# Designing a minibinder against a DUF293 domain protein

The target is a DUF293 domain protein, named for a domain of unknown function. Its binding site combines an exposed strand, a nearby loop and parts of the helices.

Target sequence, possibly one domain of the full protein: MELTDRQTDVLECIVSHYQSEESPISGDDIADAVGCHPGTVRSDLQGLSALDLVEGITGPKGGYKPTAEAYRALDDQSRDGTADLTLAHDYARTDVTVTEIDFTAVNHPEQCRARVAFADSIDEFGTGDPILVGPTPKTALVVGGEIEAIDHEANELELDVGRLEAPLTS

Starting minibinder, 66 residues long: HNRWDLVKEAYMLLEKRDGRFVLEAIIIFKSGEVEIYEFNDWEIIGKMSVLEIIEYHKRKLKEILN

A model of the two together, with the target as the first chain:
Amino acid sequence: MELTDRQTDVLECIVSHYQSEESPISGDDIADAVGCHPGTVRSDLQGLSALDLVEGITGPKGGYKPTAEAYRALDDQSRDGTADLTLAHDYARTDVTVTEIDFTAVNHPEQCRARVAFADSIDEFGTGDPILVGPTPKTALVVGGEIEAIDHEANELELDVGRLEAPLTS
Amino acid sequence: HNRWDLVKEAYMLLEKRDGRFVLEAIIIFKSGEVEIYEFNDWEIIGKMSVLEIIEYHKRKLKEILN
Repeated sequence: MELTDRQTDVLECIVSHYQSEESPISGDDIADAVGCHPGTVRSDLQGLSALDLVEGITGPKGGYKPTAEAYRALDDQSRDGTADLTLAHDYARTDVTVTEIDFTAVNHPEQCRARVAFADSIDEFGTGDPILVGPTPKTALVVGGEIEAIDHEANELELDVGRLEAPLTS
Repeated sequence: HNRWDLVKEAYMLLEKRDGRFVLEAIIIFKSGEVEIYEFNDWEIIGKMSVLEIIEYHKRKLKEILN
């Protein structure tokens, strides 16, 4: 599923507010935060609601709150479909285009794994090779690890993640 | 009193050390001072996406610095 930039901004606003204040955010407050006309925001909210990404709460303290699917949708967007790859084959840099990063296990005390898809051939990559991916366009993630498996038909690899960095100020 | 306004840069670092992951926030203040906080909320964040983990620790830092 692909959201427009404005839909993403609206959804991010709702998620950020809910994580910070633990309450719904009004449409008027969303409009102020994203710098859009309230009518435009109402249209965006209808679309997001139809995708089951937000829930409208009625009443004087009502507004919009995210659903569980909202977090997954934003995580998909922040996977950042394209990034430069720094390949650590003898620490040589390469510009292989990444089309998708999908974290299959994250923040487990003993394991963190990611699936990485590429536009360019990875036939020269080997299991056990250290690689570094990033920074990603939206969240500036940098992910480092060792290649655990390669799917040459899908042009994808599975990364045993050893390091993940993300800025907390943006 | 909100020290968050004094922060120049802050980073979340998840790194494997001795076979286990350590999660830290590294804070660089506008003064040049550096503070490092270690987080161990694995059971809570193990159910989160990466975006949620980032937002969770940003919120925790704001609480610590408030």

The binder's first strand pairs with the target's backbone along G162–L168, its second strand meets the region around P109, and its second helix lies alongside. Every structure and outcome here is a computer prediction, with nothing measured. Each mutant is made from the current lead, the best design so far, and compared with it.

## The paired strand

What does L13→F do to a binder leucine that rests against the target's R163? Predicted affinity decreases. The phenylalanine contacts E165 instead, suggesting that the rigid ring fits less well along the arginine.

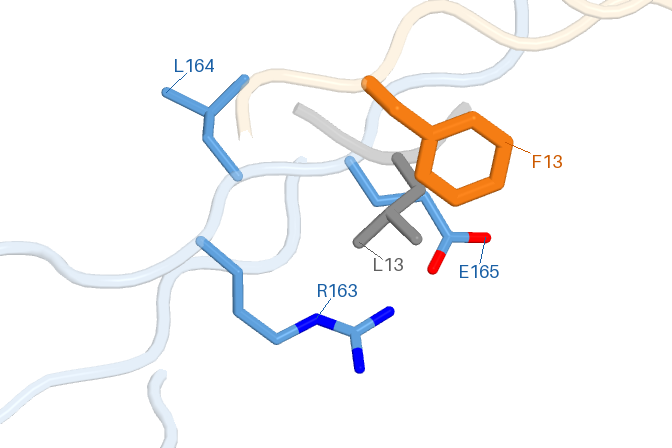
L13→F beside target R163, L164 and E165, with the old side chain gray, the new one orange and target residues blue. Only one of the repeated predictions is pictured each time, with dashes for its possible hydrogen bonds; some don't hold up in repeat predictions, and the text doesn't count them.

How does L14→D fare, where the leucine has both backbone hydrogen bonding and side-chain contact with target L164? Predicted affinity decreases sharply. No reliable bound arrangement emerges, so the reason is uncertain, but aspartate is a poor strand former and its charge is probably costly beside a leucine.

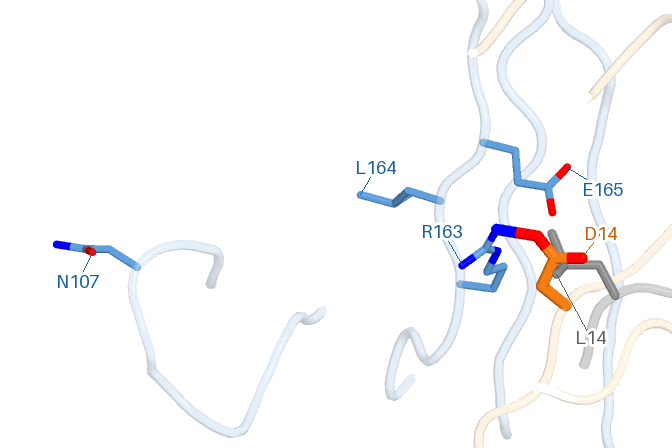
L14→D near target N107, R163, L164 and E165.

And what about L14→F at the same spot against L164? Predicted affinity holds steady. Phenylalanine keeps both the backbone pairing and the side-chain contact, so greasy character seems to matter more here than exact shape.

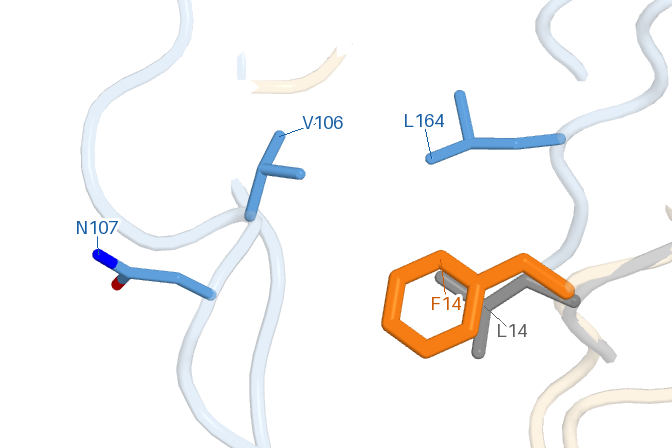
L14→F near target V106, N107 and L164.

What follows from E15→Q, which neutralizes the binder's salt-bridge partner for target R163? There is no real change in predicted affinity. Glutamine only grazes G162 and R163, implying that the bridge contributes little. The starting design remains the lead.

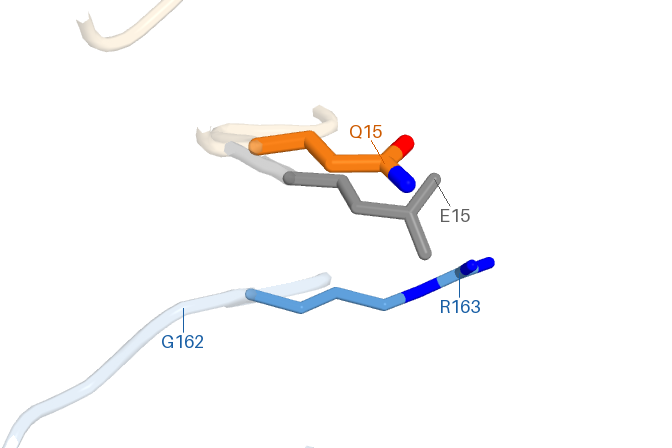
E15→Q beside target G162 and R163.

## The binder's helices

Does H57→T matter, when this second-helix histidine has no lasting contact with the target? Predicted affinity increases, and this mutant becomes the current lead. Threonine itself just brushes target L168, but binder A10 now nestles against that residue, K58 hydrogen-bonds to its backbone, and M12 reaches target L164. The smaller side chain may let its neighbors settle closer.

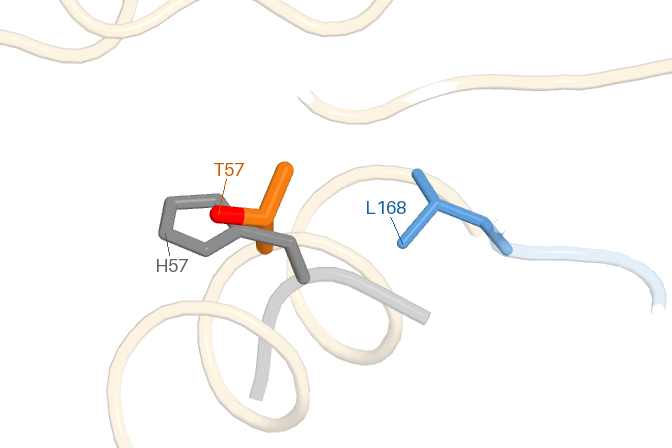
H57→T beside target L168.

What about I45→L, at a first-helix position with no consistent target contact in the current lead? Predicted affinity stays about level. Leucine makes no steady contact either, although binder E55 picks up target Y71. The two similar side chains appear interchangeable.

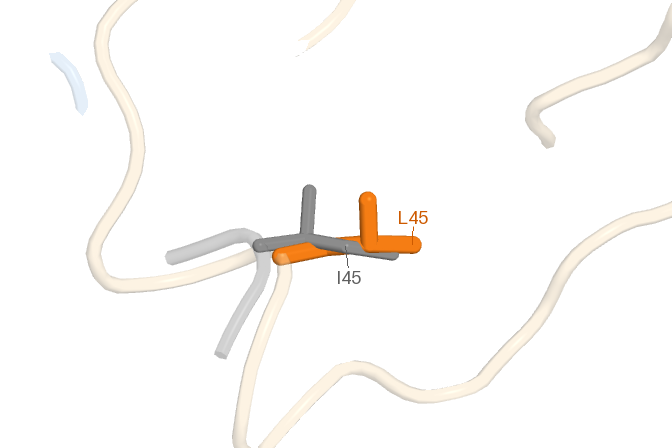
I45→L, with no target residue close enough to draw.

How does the charge reversal K62→D play out, at a second-helix lysine that stays clear of the target? It leaves predicted affinity much as it was. Aspartate also stays clear. Binder L61 gains contact with target L168, while A10's side-chain contact and K58's hydrogen bond there disappear, as does W4's contact with target T169. Those particular interactions seem dispensable.

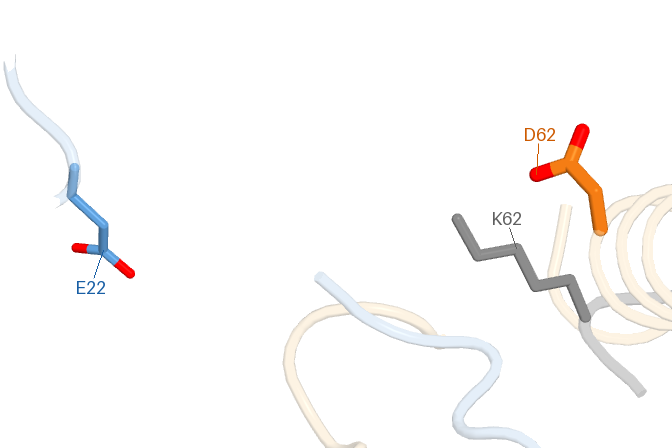
K62→D with target E22.

## Across the two strands

What happens with F21→N, where the binder's ring lies against target P109, E110, Q111, C112 and G162, and its backbone hydrogen-bonds to P109? Predicted affinity decreases. Asparagine hydrogen-bonds to H108 and the P109 backbone, but of the old surface it covers only P109. These bonds, and a new salt bridge from binder K16 to target D160, apparently cannot replace the ring's broad fit.

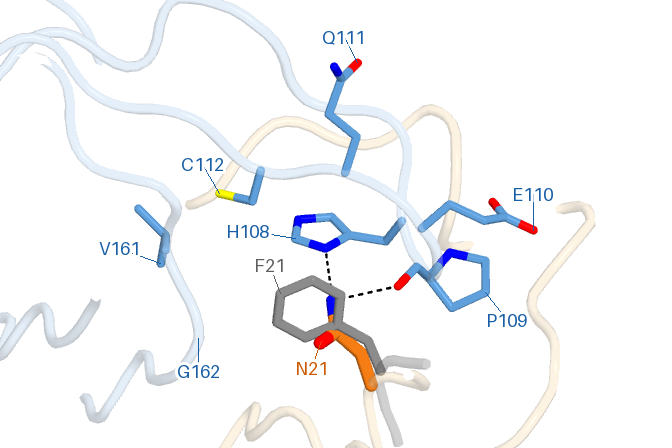
F21→N among target H108–C112, V161 and G162.

Does M12→Q make a difference, given that the methionine touches target L164 and L168 and pairs with the A166 backbone? The prediction for affinity hardly moves. Glutamine loses L164 but keeps the rest, so a long polar side chain seems adequate. Elsewhere, binder L14 and F21 meet target H108, and R20 meets P109.

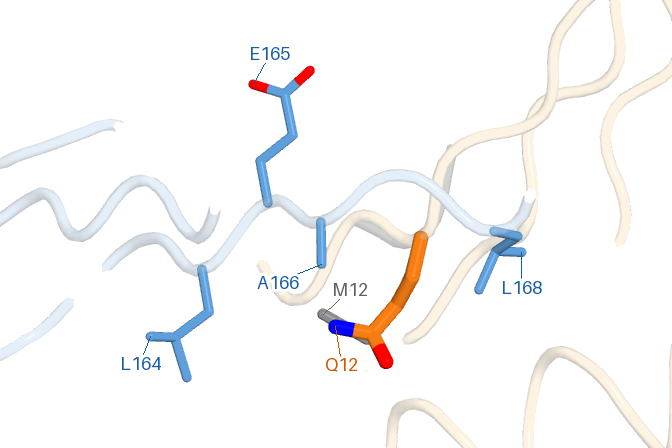
M12→Q beside target L164, E165, A166 and L168.

## The second helix and the loop before it

What comes of I53→V, trimming a binder isoleucine that has no stable target contact? Predicted affinity is essentially unchanged. Valine only skims target H108, so little seems to be gained or lost.

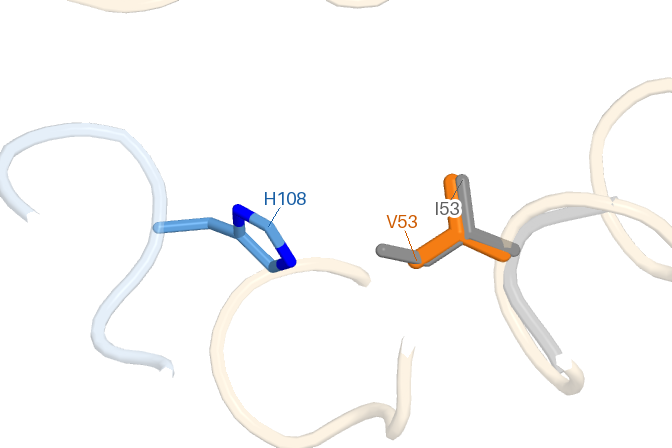
I53→V near target H108.

How about L51→Y, enlarging a leucine that lightly touches target T139 in the current lead? Again, predicted affinity is about the same. Tyrosine spreads over target A68, Y71, R72 and T139 and hydrogen-bonds to D75, while binder E52 also meets A68. The contacts do not explain why this wider footprint brings no benefit.

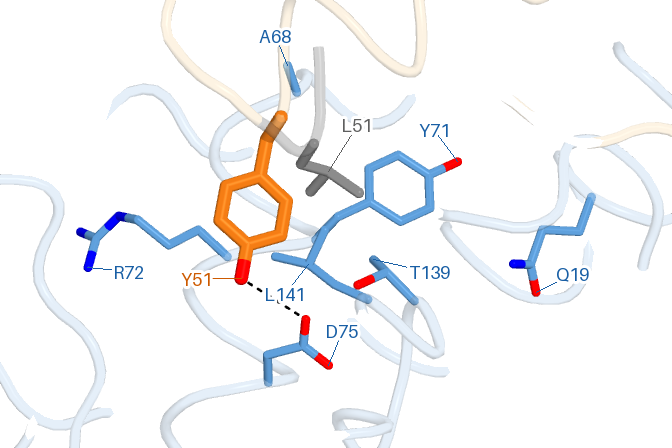
L51→Y among target A68, Y71, R72, D75 and T139.

What is the effect of M48→L, where the loop methionine makes only glancing contact with target V106? Predicted affinity neither rises nor falls appreciably. Leucine makes the same faint contact, as might be expected of a conservative swap at the margin.

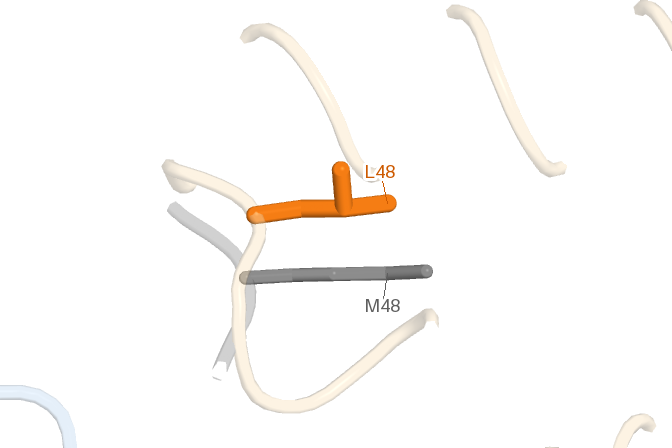
M48→L, shown without target residues.

Does E52→D matter, shortening a glutamate that has no persistent target contact in the current lead? No clear shift in predicted affinity follows. Aspartate keeps the charge and likewise finds no partner.

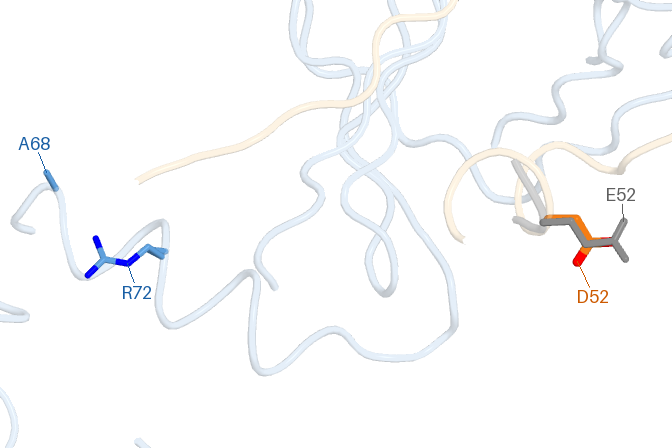
E52→D near target A68 and R72.

What does I53→K do, putting a long, charged side chain in place of the isoleucine that stays off the target? Predicted affinity increases, and the mutation joins H57→T in the current lead. Lysine lies against target H108 and hydrogen-bonds to it, using a reach and a polar tip that isoleucine and valine lack.

Binder L14 and F21 also close on H108 and R20 on P109, while M12 lets go of target L164 and K16 loses a hydrogen bond to the E110 backbone. The same gains appear with M12→Q to no effect, so lysine's own contact is the likelier cause.

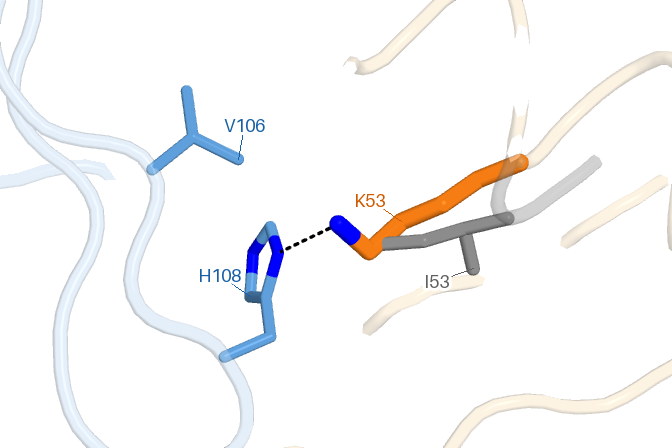
I53→K beside target V106 and H108.

## Back to the strands

How does F21→L fare, now that the binder's ring touches target H108–C112, V161 and G162? Predicted affinity decreases. Leucine retains only Q111 and loses the backbone bond to P109. Binder L14 and W42 also lose H108, and V50 loses V106, though K16 gains a salt bridge to target D160. Being hydrophobic is apparently not enough here.

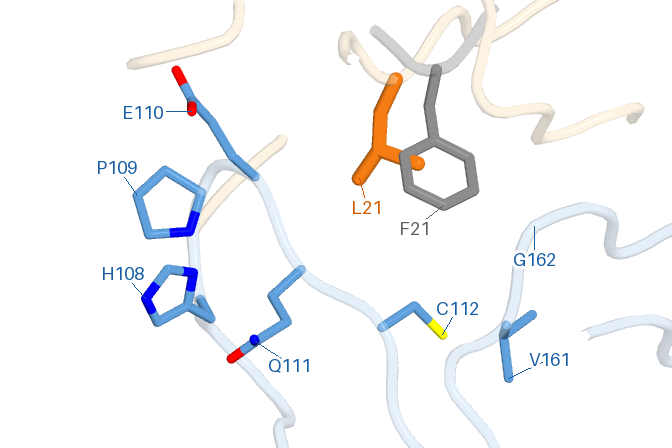
F21→L among target H108–C112, V161 and G162.

And what of F21→Y, which adds a hydroxyl to the ring lying in that same patch? This mutant's predicted affinity also decreases. Tyrosine keeps the P109 backbone bond, touches E110–C112 and hydrogen-bonds to the backbones of C112 and V161. However, it leaves H108, as do binder L14 and K53, the latter bonding to the target's V106 backbone instead. Accommodating the hydroxyl may shift the ring and disturb the cluster around H108.

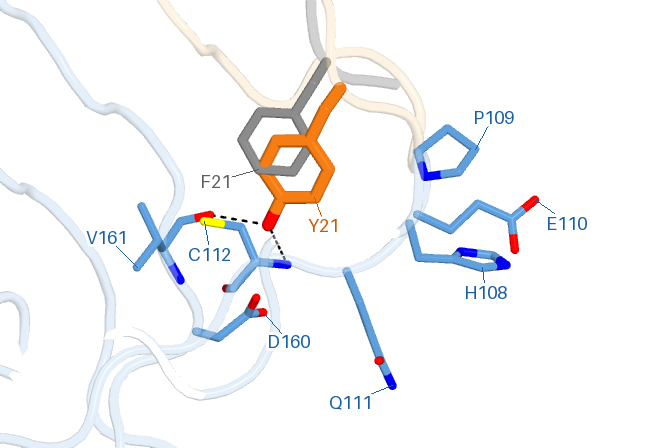
F21→Y among target H108–C112, D160 and V161.

What does K8→A change, where the first-strand lysine scarcely reaches target T169? Predicted affinity is little affected. Alanine is just as marginal, and binder K16 regains its bond to the target's E110 backbone. The long side chain appears unnecessary.

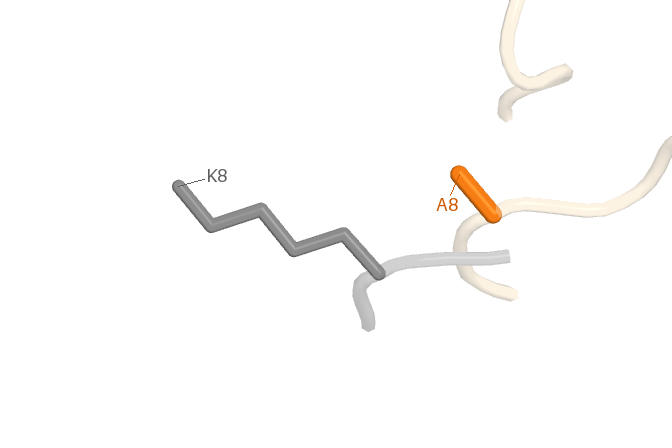
K8→A, with no target residue in view.

## The whole interface

The best design carries H57→T + I53→K. Its predicted affinity is far higher than the starting design's, and its interface is modelled with confidence.

Final sequence: HNRWDLVKEAYMLLEKRDGRFVLEAIIIFKSGEVEIYEFNDWEIIGKMSVLEKIEYTKRKLKEILN

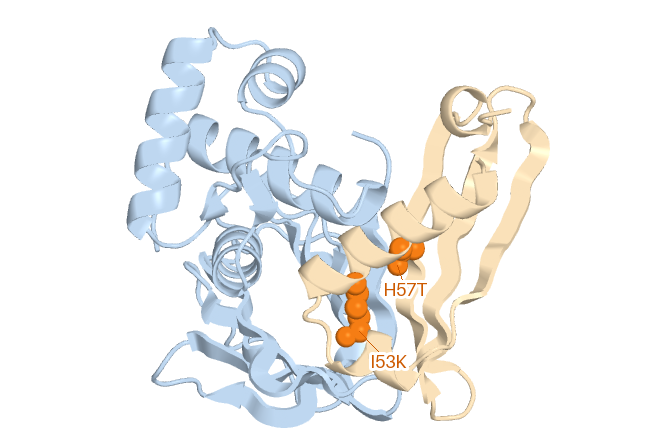
The final complex, with the target pale blue, the binder pale orange and the side chains that differ from the start as orange spheres.

The predictions favor a binder strand that pairs through positions 10, 12, 14 and 16 with the target's L168, A166, L164 and G162. Binder position 14 suits a hydrophobic side chain, leucine or phenylalanine, while position 13 prefers leucine to phenylalanine beside target R163. On the second strand, position 21 does best with phenylalanine, whose plain ring spans the target's H108–C112 stretch and reaches V161 and G162.

On the second helix, the predictions favor lysine at 53 to engage target H108, and the smaller threonine over histidine at 57, near L168. Binder V50 and I54 supply hydrophobic contact with the target's F103, V106, L141, L164 and A166, though neither is varied here. Positions 8, 12, 15, 45, 48, 51, 52 and 62 tolerate the substitutions tried.

The changes to avoid are aspartate at 14 above all, then phenylalanine at 13 and asparagine, leucine or tyrosine at 21, where even new hydrogen bonds do not make up for phenylalanine's modelled fit.